# Mutations in a helical minibinder against RaiA

The starting design is a 78-residue minibinder that lays its second and third helices against the β-sheet and neighbouring loops of the bacterial ribosome-associated translation inhibitor RaiA.

Target sequence: MKLDDIDRVILVKSADVELGSALPQHVRESITRVARKYFGELTAASVYFSHEGPSIRSTFNVQMGSLKMISASSLAPDCYQAFDMALDKAAKQLRRKKRELRDTRPGRPNKLTIPFENPRI

Starting design: SEREEIKRKIREFIARIKRDGKKYADNPELAKFIAQHLEAAEDFLKEADGMSVKELKNLYANLADFYEFFMERILASQ

In silico complex, binder last:
Amino acid sequence: MKLDDIDRVILVKSADVELGSALPQHVRESITRVARKYFGELTAASVYFSHEGPSIRSTFNVQMGSLKMISASSLAPDCYQAFDMALDKAAKQLRRKKRELRDTRPGRPNKLTIPFENPRI
Amino acid sequence: SEREEIKRKIREFIARIKRDGKKYADNPELAKFIAQHLEAAEDFLKEADGMSVKELKNLYANLADFYEFFMERILASQ
Repeated sequence: MKLDDIDRVILVKSADVELGSALPQHVRESITRVARKYFGELTAASVYFSHEGPSIRSTFNVQMGSLKMISASSLAPDCYQAFDMALDKAAKQLRRKKRELRDTRPGRPNKLTIPFENPRI
Repeated sequence: SEREEIKRKIREFIARIKRDGKKYADNPELAKFIAQHLEAAEDFLKEADGMSVKELKNLYANLADFYEFFMERILASQ
């Protein structure tokens, strides 16, 4: 997928947070960098922001090619930190999933699971 | 409860995705997109009880907005 097309598949929204122009640009650039560096293709992504008490929650959904959709969420004092943490969580899950598909031959998982290295509850 | 209401909305969303799958069964690009998102929505519903109400609400809104946005883009490109 061409990088210009990546900007067309990234949706940035908020419930109750003013985004401005800089944050959506940061989001798109960061997702593009991760997709280019590790995966080579991005089918679609969406990023959502909302207040949660004194903090910001960022929720990230992403589909990289034929991989299963990955969701990650993080809570932080500001939008940039919240998004960067959610992106990092999703990227770790995607890299693990890609390795499992490449390395898994004799057995098949009955279902795909997201690693809980940073559990959310 | 608010959690059960959100879960009900997720079930309605899944039903909508299934209807879209029937409606666009002869369109390969849409059929693939719809099938992948149906799987994701069903997995999301399975995990809903492990999320806070606010997390569940935000994830649902994001997933639904993404589905509608991408459906519109694919249809417009046809």

Helix 3 supplies most of the interface. At its middle, binder N62 hydrogen-bonds to target S46 and T59, and binder F66 covers target A44, A45, S46 and M69. Toward its ends, binder K54 meets target E52, and binder R73 reaches target R8 and V9. Helix 2 lies along target Q63, K68 and M69.

All structures and effects on binding here are computational predictions, not measurements. Each trial mutates the parent, meaning the best design so far, and is compared with it.

## Trial 1: N58D and L59Y

Introduced together into helix 3, N58D and L59Y improve the predicted affinity. Binder D58 keeps the asparagine's contact with target Y48 and its hydrogen bond to target S50. Binder Y59 rests on target T59, as the leucine does, and extends to target S71. The ring's wider coverage of the sheet may help, but neither mutation is tested alone. Both are carried forward.

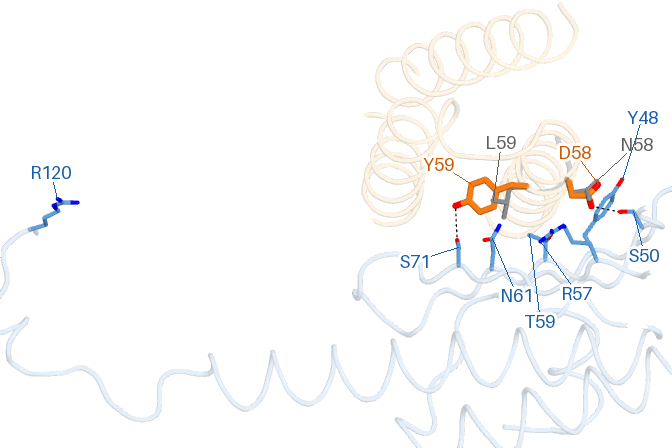
N58D and L59Y near target Y48, S50, T59 and S71, with old side chains in gray, new ones in orange and target residues in blue. In every panel, a dashed line is a polar contact in that particular model; some don't hold up in repeat predictions, and the text doesn't count them.

## Trial 2: F66W

Carrying F66W, the binder is expected to attach far less firmly. In the parent, F66 sits over target A44, A45 and S46 and touches target N61 and M69. With tryptophan, the binder has no reliable placement, so there are no new contacts to read. The larger ring plausibly fits this patch poorly, and F66 stays.

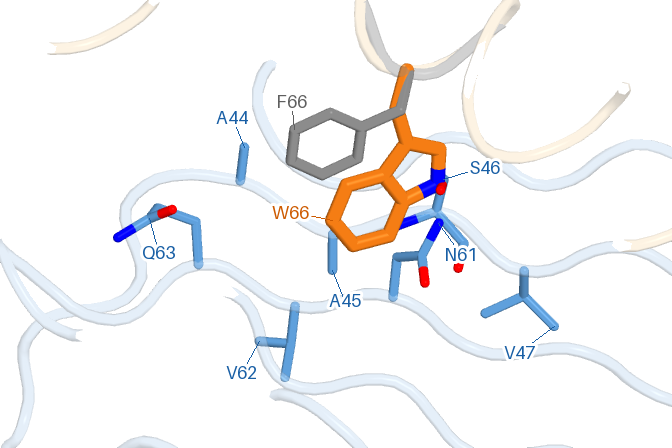
F66W, overlaid on the parent's pose, beside target A44, A45, S46 and N61.

## Trial 3: K54R

Following K54R, near the start of helix 3, the complex shows impaired binding in the prediction. Lysine and arginine both lie against target E52 and offer it a positive charge. Further along the helix, however, binder N62 loses its hydrogen bond to the backbone of target S46. The bulkier arginine may shift how the helix sits. The parent keeps K54.

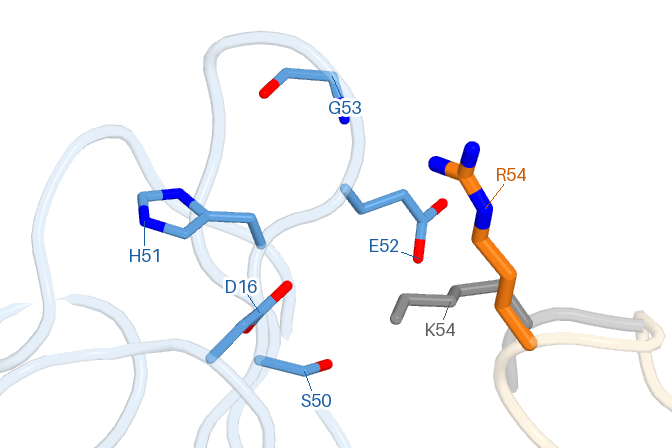
K54R with target S50, H51 and E52.

## Trial 4: E55Y and N62T

Placed in helix 3, E55Y and N62T compromise the computed affinity. Binder Y55 still contacts target R57, but lacks glutamate's complementary charge. Binder T62 touches target Y48 while giving up the asparagine's hydrogen bonds to target S46 and T59, probably because threonine is too short.

Elsewhere, binder F33 gains contact with target Q63, and binder Q36 bonds to the backbone of target G65 and L67. These gains evidently do not compensate. The cost cannot be divided between the mutations, and neither is kept.

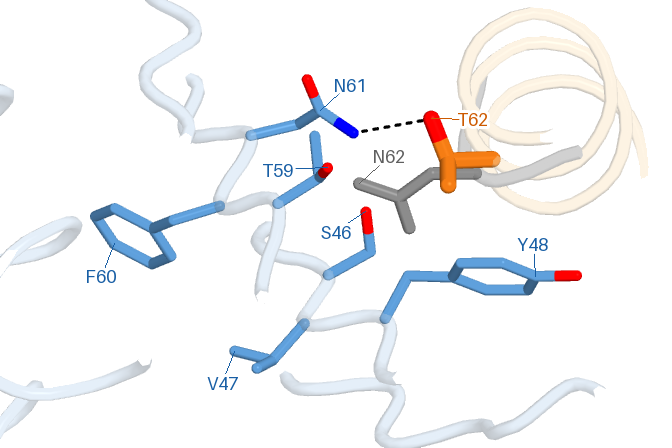
N62T with target S46, Y48 and T59.

## Trial 5: N62T and R73D

With N62T and R73D, the binder is predicted to hold the target much less firmly. In the parent, N62 bonds to the target's sheet, while R73, late in helix 3, lies against target R8 and bonds to its backbone. The variant cannot be positioned with confidence. Disturbing two separate anchors could account for this, although the trial does not show which matters more. The parent is unchanged.

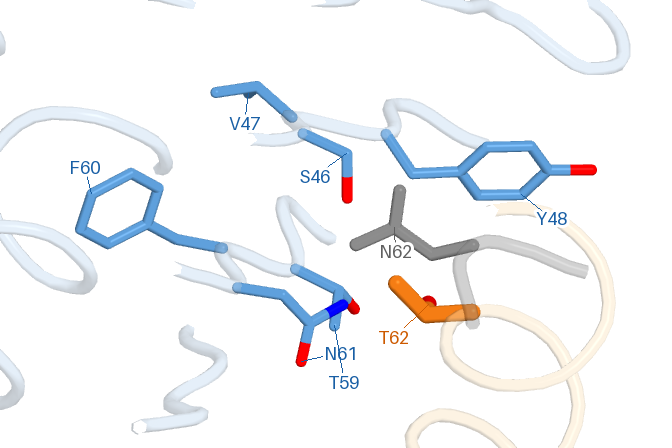
N62T among target S46, V47, Y48, T59, F60 and N61.

## Trial 6: N62D

After N62D alone, modelled binding is severely impaired. The parent's N62 hydrogen-bonds to the backbone of target S46 and T59 and to the S46 side chain, whereas the variant yields no dependable pose. Aspartate has nearly the same shape as asparagine, but it is charged and lacks the amide's hydrogen-bond donor. The inference is that this site needs a neutral group able to both donate and accept. N62 is retained.

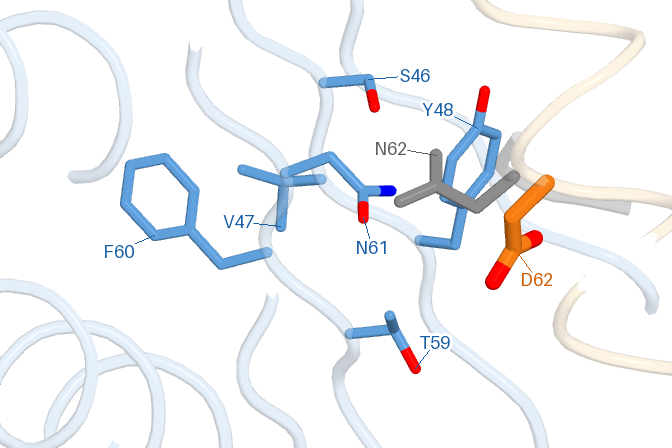
N62D beside target S46, Y48, T59 and N61.

## Trial 7: R73D

Introduced by itself, R73D gives a far lower predicted affinity. The binder's arginine donates a hydrogen bond to the backbone of target R8; with aspartate, the arrangement of the whole complex is uncertain. An acid might seem a natural partner for target R8, but a short carboxylate cannot replace a long donor reaching for the backbone. This mutation could by itself account for the large loss in trial 5, and it is dropped.

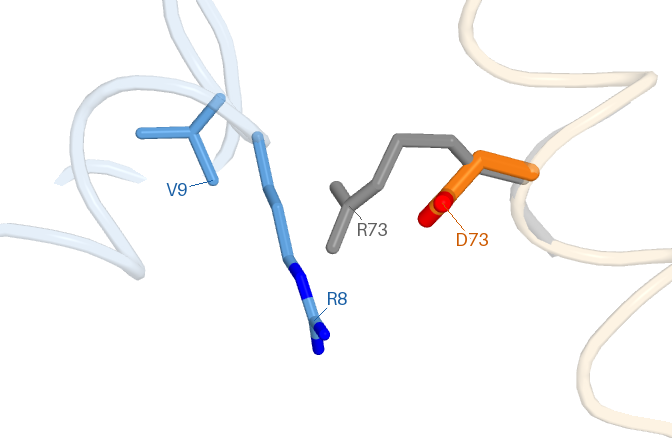
R73D, superimposed on the parent's pose, next to target R8 and V9.

## Trial 8: Q36L and F66W

Bearing Q36L and F66W, the binder is expected to attach much more weakly. In the parent, Q36 on helix 2 only grazes target Q63, G65, S66 and L67, while F66 is seated on the sheet. No trustworthy pose emerges for the variant. F66W alone causes a large loss, so Q36L evidently does not rescue it, though the leucine's own effect is unknown. Neither is adopted.

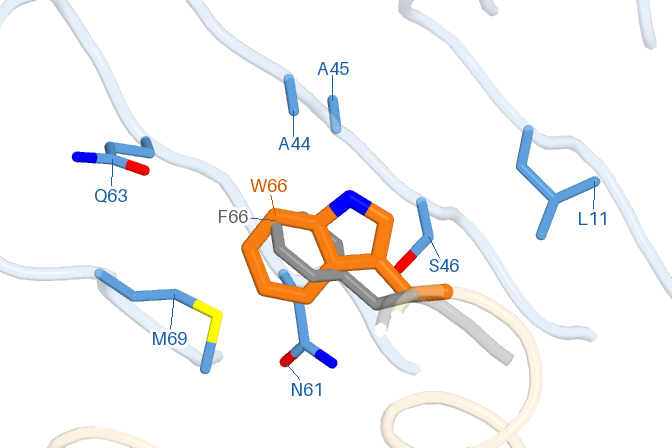
F66W with target A44, A45, S46, N61 and M69.

## Trial 9: E55L

Following E55L, the complex shows weaker computed binding. Leucine at this helix 3 position lies against target R57, just as glutamate does, so the contacts alone do not explain the loss. Charge is a reasonable guess, since both this leucine and the tyrosine of trial 4 remove an acid from beside the target's arginine. The parent keeps E55.

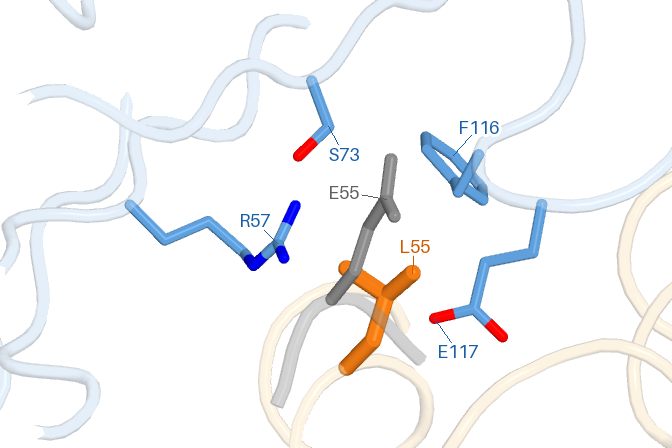
E55L near target R57, S73, F116 and E117.

## Trial 10: Q36E and D43E

Made together in helix 2, Q36E and D43E reduce the predicted affinity. Binder E36 forms a hydrogen bond to target Q63, which the glutamine only brushes, and binder E43 preserves the aspartate's salt bridge to target K68. Nothing in these contacts accounts for the decline, a reminder that an added hydrogen bond need not improve a design. Both mutations are set aside.

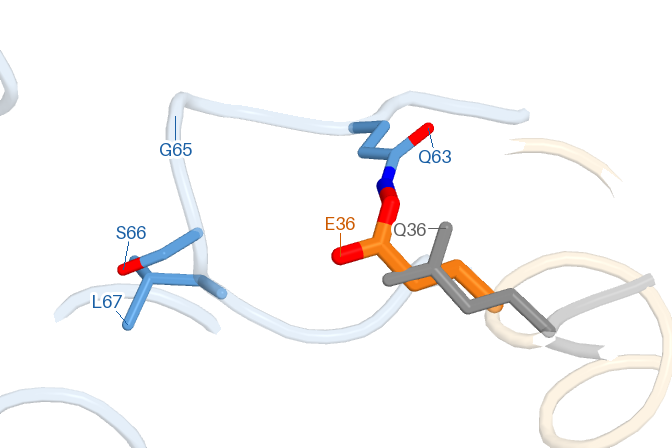
Q36E beside target Q63, G65, S66 and L67.

## Trial 11: F44L

Carrying F44L, the binder is predicted to attach far more firmly. Neither phenylalanine nor leucine at this helix 2 position makes lasting contact with the target. The changes appear elsewhere: binder Q36 gains a hydrogen bond to the backbone of target G65, and binder K54 gains one to target S50. The effect therefore seems indirect, perhaps because the smaller side chain lets the helices settle differently against each other. F44L joins the parent.

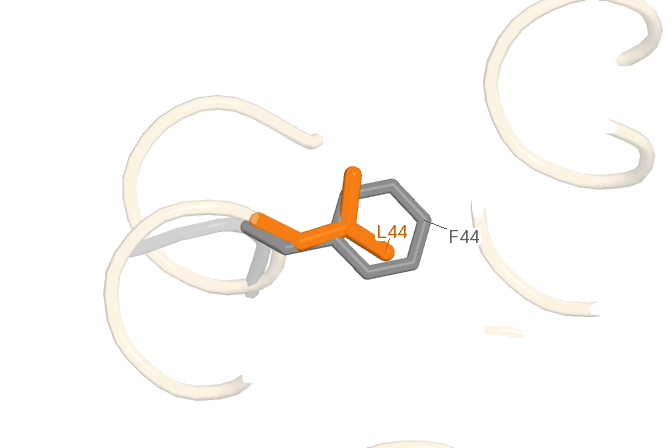
F44L in the binder, with no target residue near enough to be drawn.

## Trial 12: F70R

Following F70R in helix 3, the complex shows improved binding in the prediction. Binder F70 touches target V9, L11 and A44, and arginine keeps only the A44 contact. Its neighbour, binder F69, now spreads onto target R8, V9 and I10. Binder R73 also stops pressing against target R8, which separates two positive charges. The benefit may come from this rearrangement more than from the new arginine's own contact. F70R is carried forward.

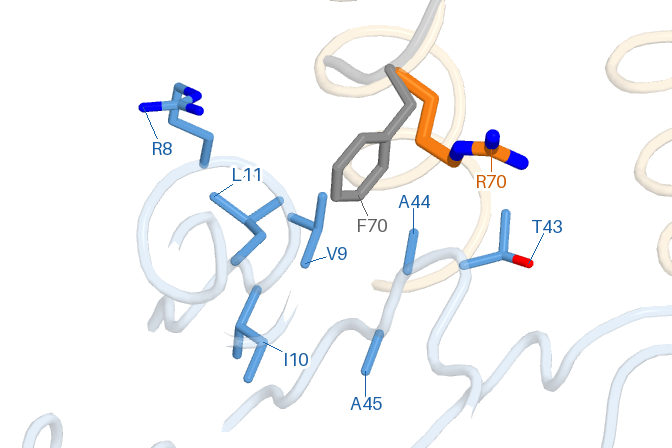
F70R with target R8, V9, I10, L11 and A44.

## Trial 13: N62F

Introduced into the binder, N62F sharply lowers the expected affinity. Phenylalanine can make none of the asparagine's side-chain hydrogen bonds to target S46 and T59, and the variant finds no convincing position on the target. Together with the threonine and aspartate variants, this suggests that the site depends on the amide's reach and bonding pattern. N62 stays.

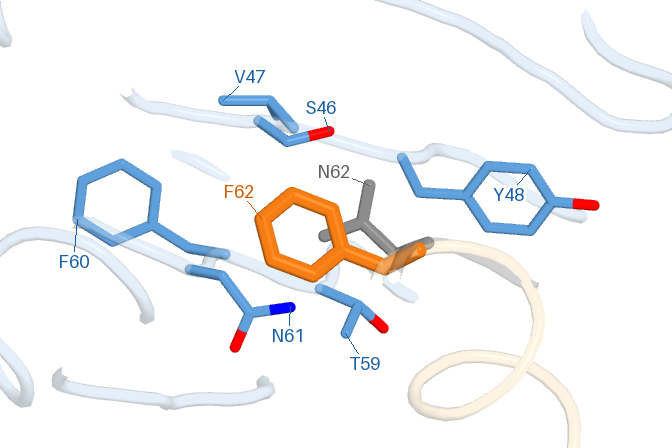
N62F, laid over the parent's pose, among target S46, Y48 and T59.

## Trial 14: F66I

With F66I, the binder is modelled as attaching far less firmly. Isoleucine still covers target A44, A45 and S46, but it misses target N61 and M69, which phenylalanine reaches. Binder R70 picks up contact with target V9 and hydrogen bonds to the backbone of target R8 and T43, without making up the difference. Hydrophobicity alone appears insufficient at binder position 66, and the parent keeps its phenylalanine.

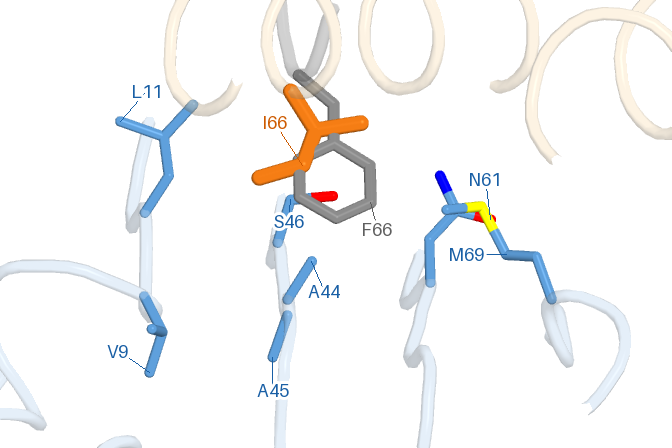
F66I beside target A44, A45, S46, N61 and M69.

## Trial 15: M51I and F66W

After M51I and F66W, predicted binding is greatly impaired. Binder position 51 lies in a loop and has no persistent target contact with either side chain. Here W66 can be placed: it retains the phenylalanine's partners and adds target V62, while binder Q36 loses contact with target Q63.

M51I is not tested alone, but every variant containing W66 fares much worse than its parent. That points to a poor fit for the larger ring even when it touches more of the target. Neither mutation is kept.

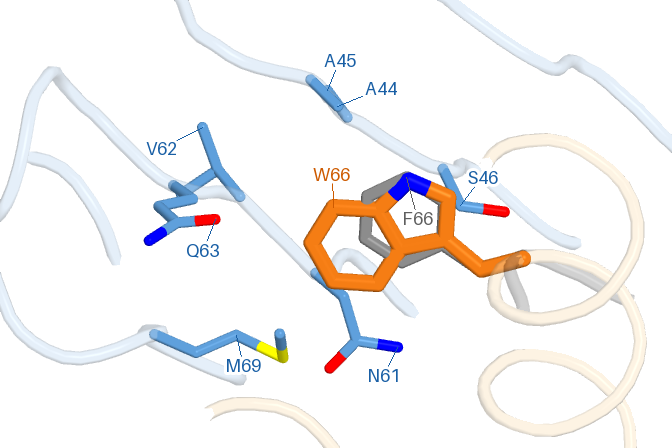
F66W with target A44, S46, N61, V62, Q63 and M69.

## Trial 16: E47Q and D58Y

Introduced as a pair, E47Q and D58Y give a much poorer computed affinity. Binder position 47, in helix 2, has no stable target contact before or after. Binder Y58 lies against target A15, Y48 and S50 but lacks the aspartate's hydrogen bond to S50.

Binder K54 also loses its bond to target S50, and binder Q36 and A40 lose contact with target Q63 and M69, respectively. The bulky tyrosine may unseat the binder, though a contribution from E47Q cannot be excluded. The parent stands.

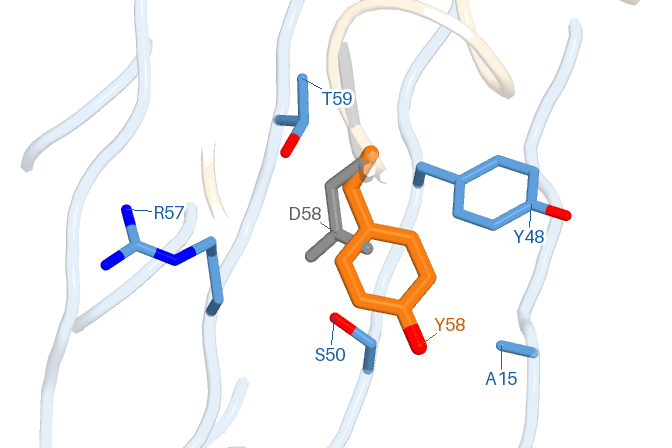
D58Y near target A15, Y48 and S50.

## The design with F44L, N58D, L59Y and F70R

The best design overall comes from trial 12. It is predicted to bind far better than the starting design, and its interface is modelled with confidence.

Final sequence: SEREEIKRKIREFIARIKRDGKKYADNPELAKFIAQHLEAAEDLLKEADGMSVKELKDYYANLADFYEFRMERILASQ

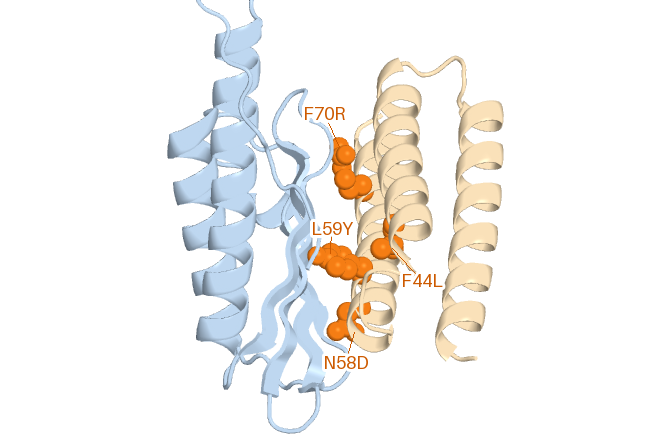
The whole final complex, with the target in pale blue, the binder in pale orange and side chains that differ from the start as orange spheres.

## What RaiA wants from a binder

The predictions favor a helix laid across the target's sheet and centred on binder N62 and F66. Position 62 appears to need an amide that bridges target S46 and T59. Position 66 suits a phenyl ring spanning the small target residues A44, A45 and S46 and reaching N61 and M69.

On one side of this centre, the favored binder has D58 and K54 bonding to target S50, an acidic E55 paired with target R57, and an aromatic Y59 over target T59 and S71 to S73. On the other, binder F69 covers target R8 to L11, arginine is preferred to phenylalanine at binder position 70, and binder R73 donates a hydrogen bond to the backbone of target R8. Salt bridges from binder E39 to target K68 and from binder D65 to target K13 are present but untested. Away from direct contact, leucine is strongly favored over phenylalanine at binder position 44.

The predictions argue most strongly against aspartate or phenylalanine at binder position 62, tryptophan or isoleucine at 66, and aspartate at 73. Arginine at 54 and leucine at 55 are also disfavored. Threonine at 62 and tyrosine at 58 are suspect, though each is seen only alongside another mutation.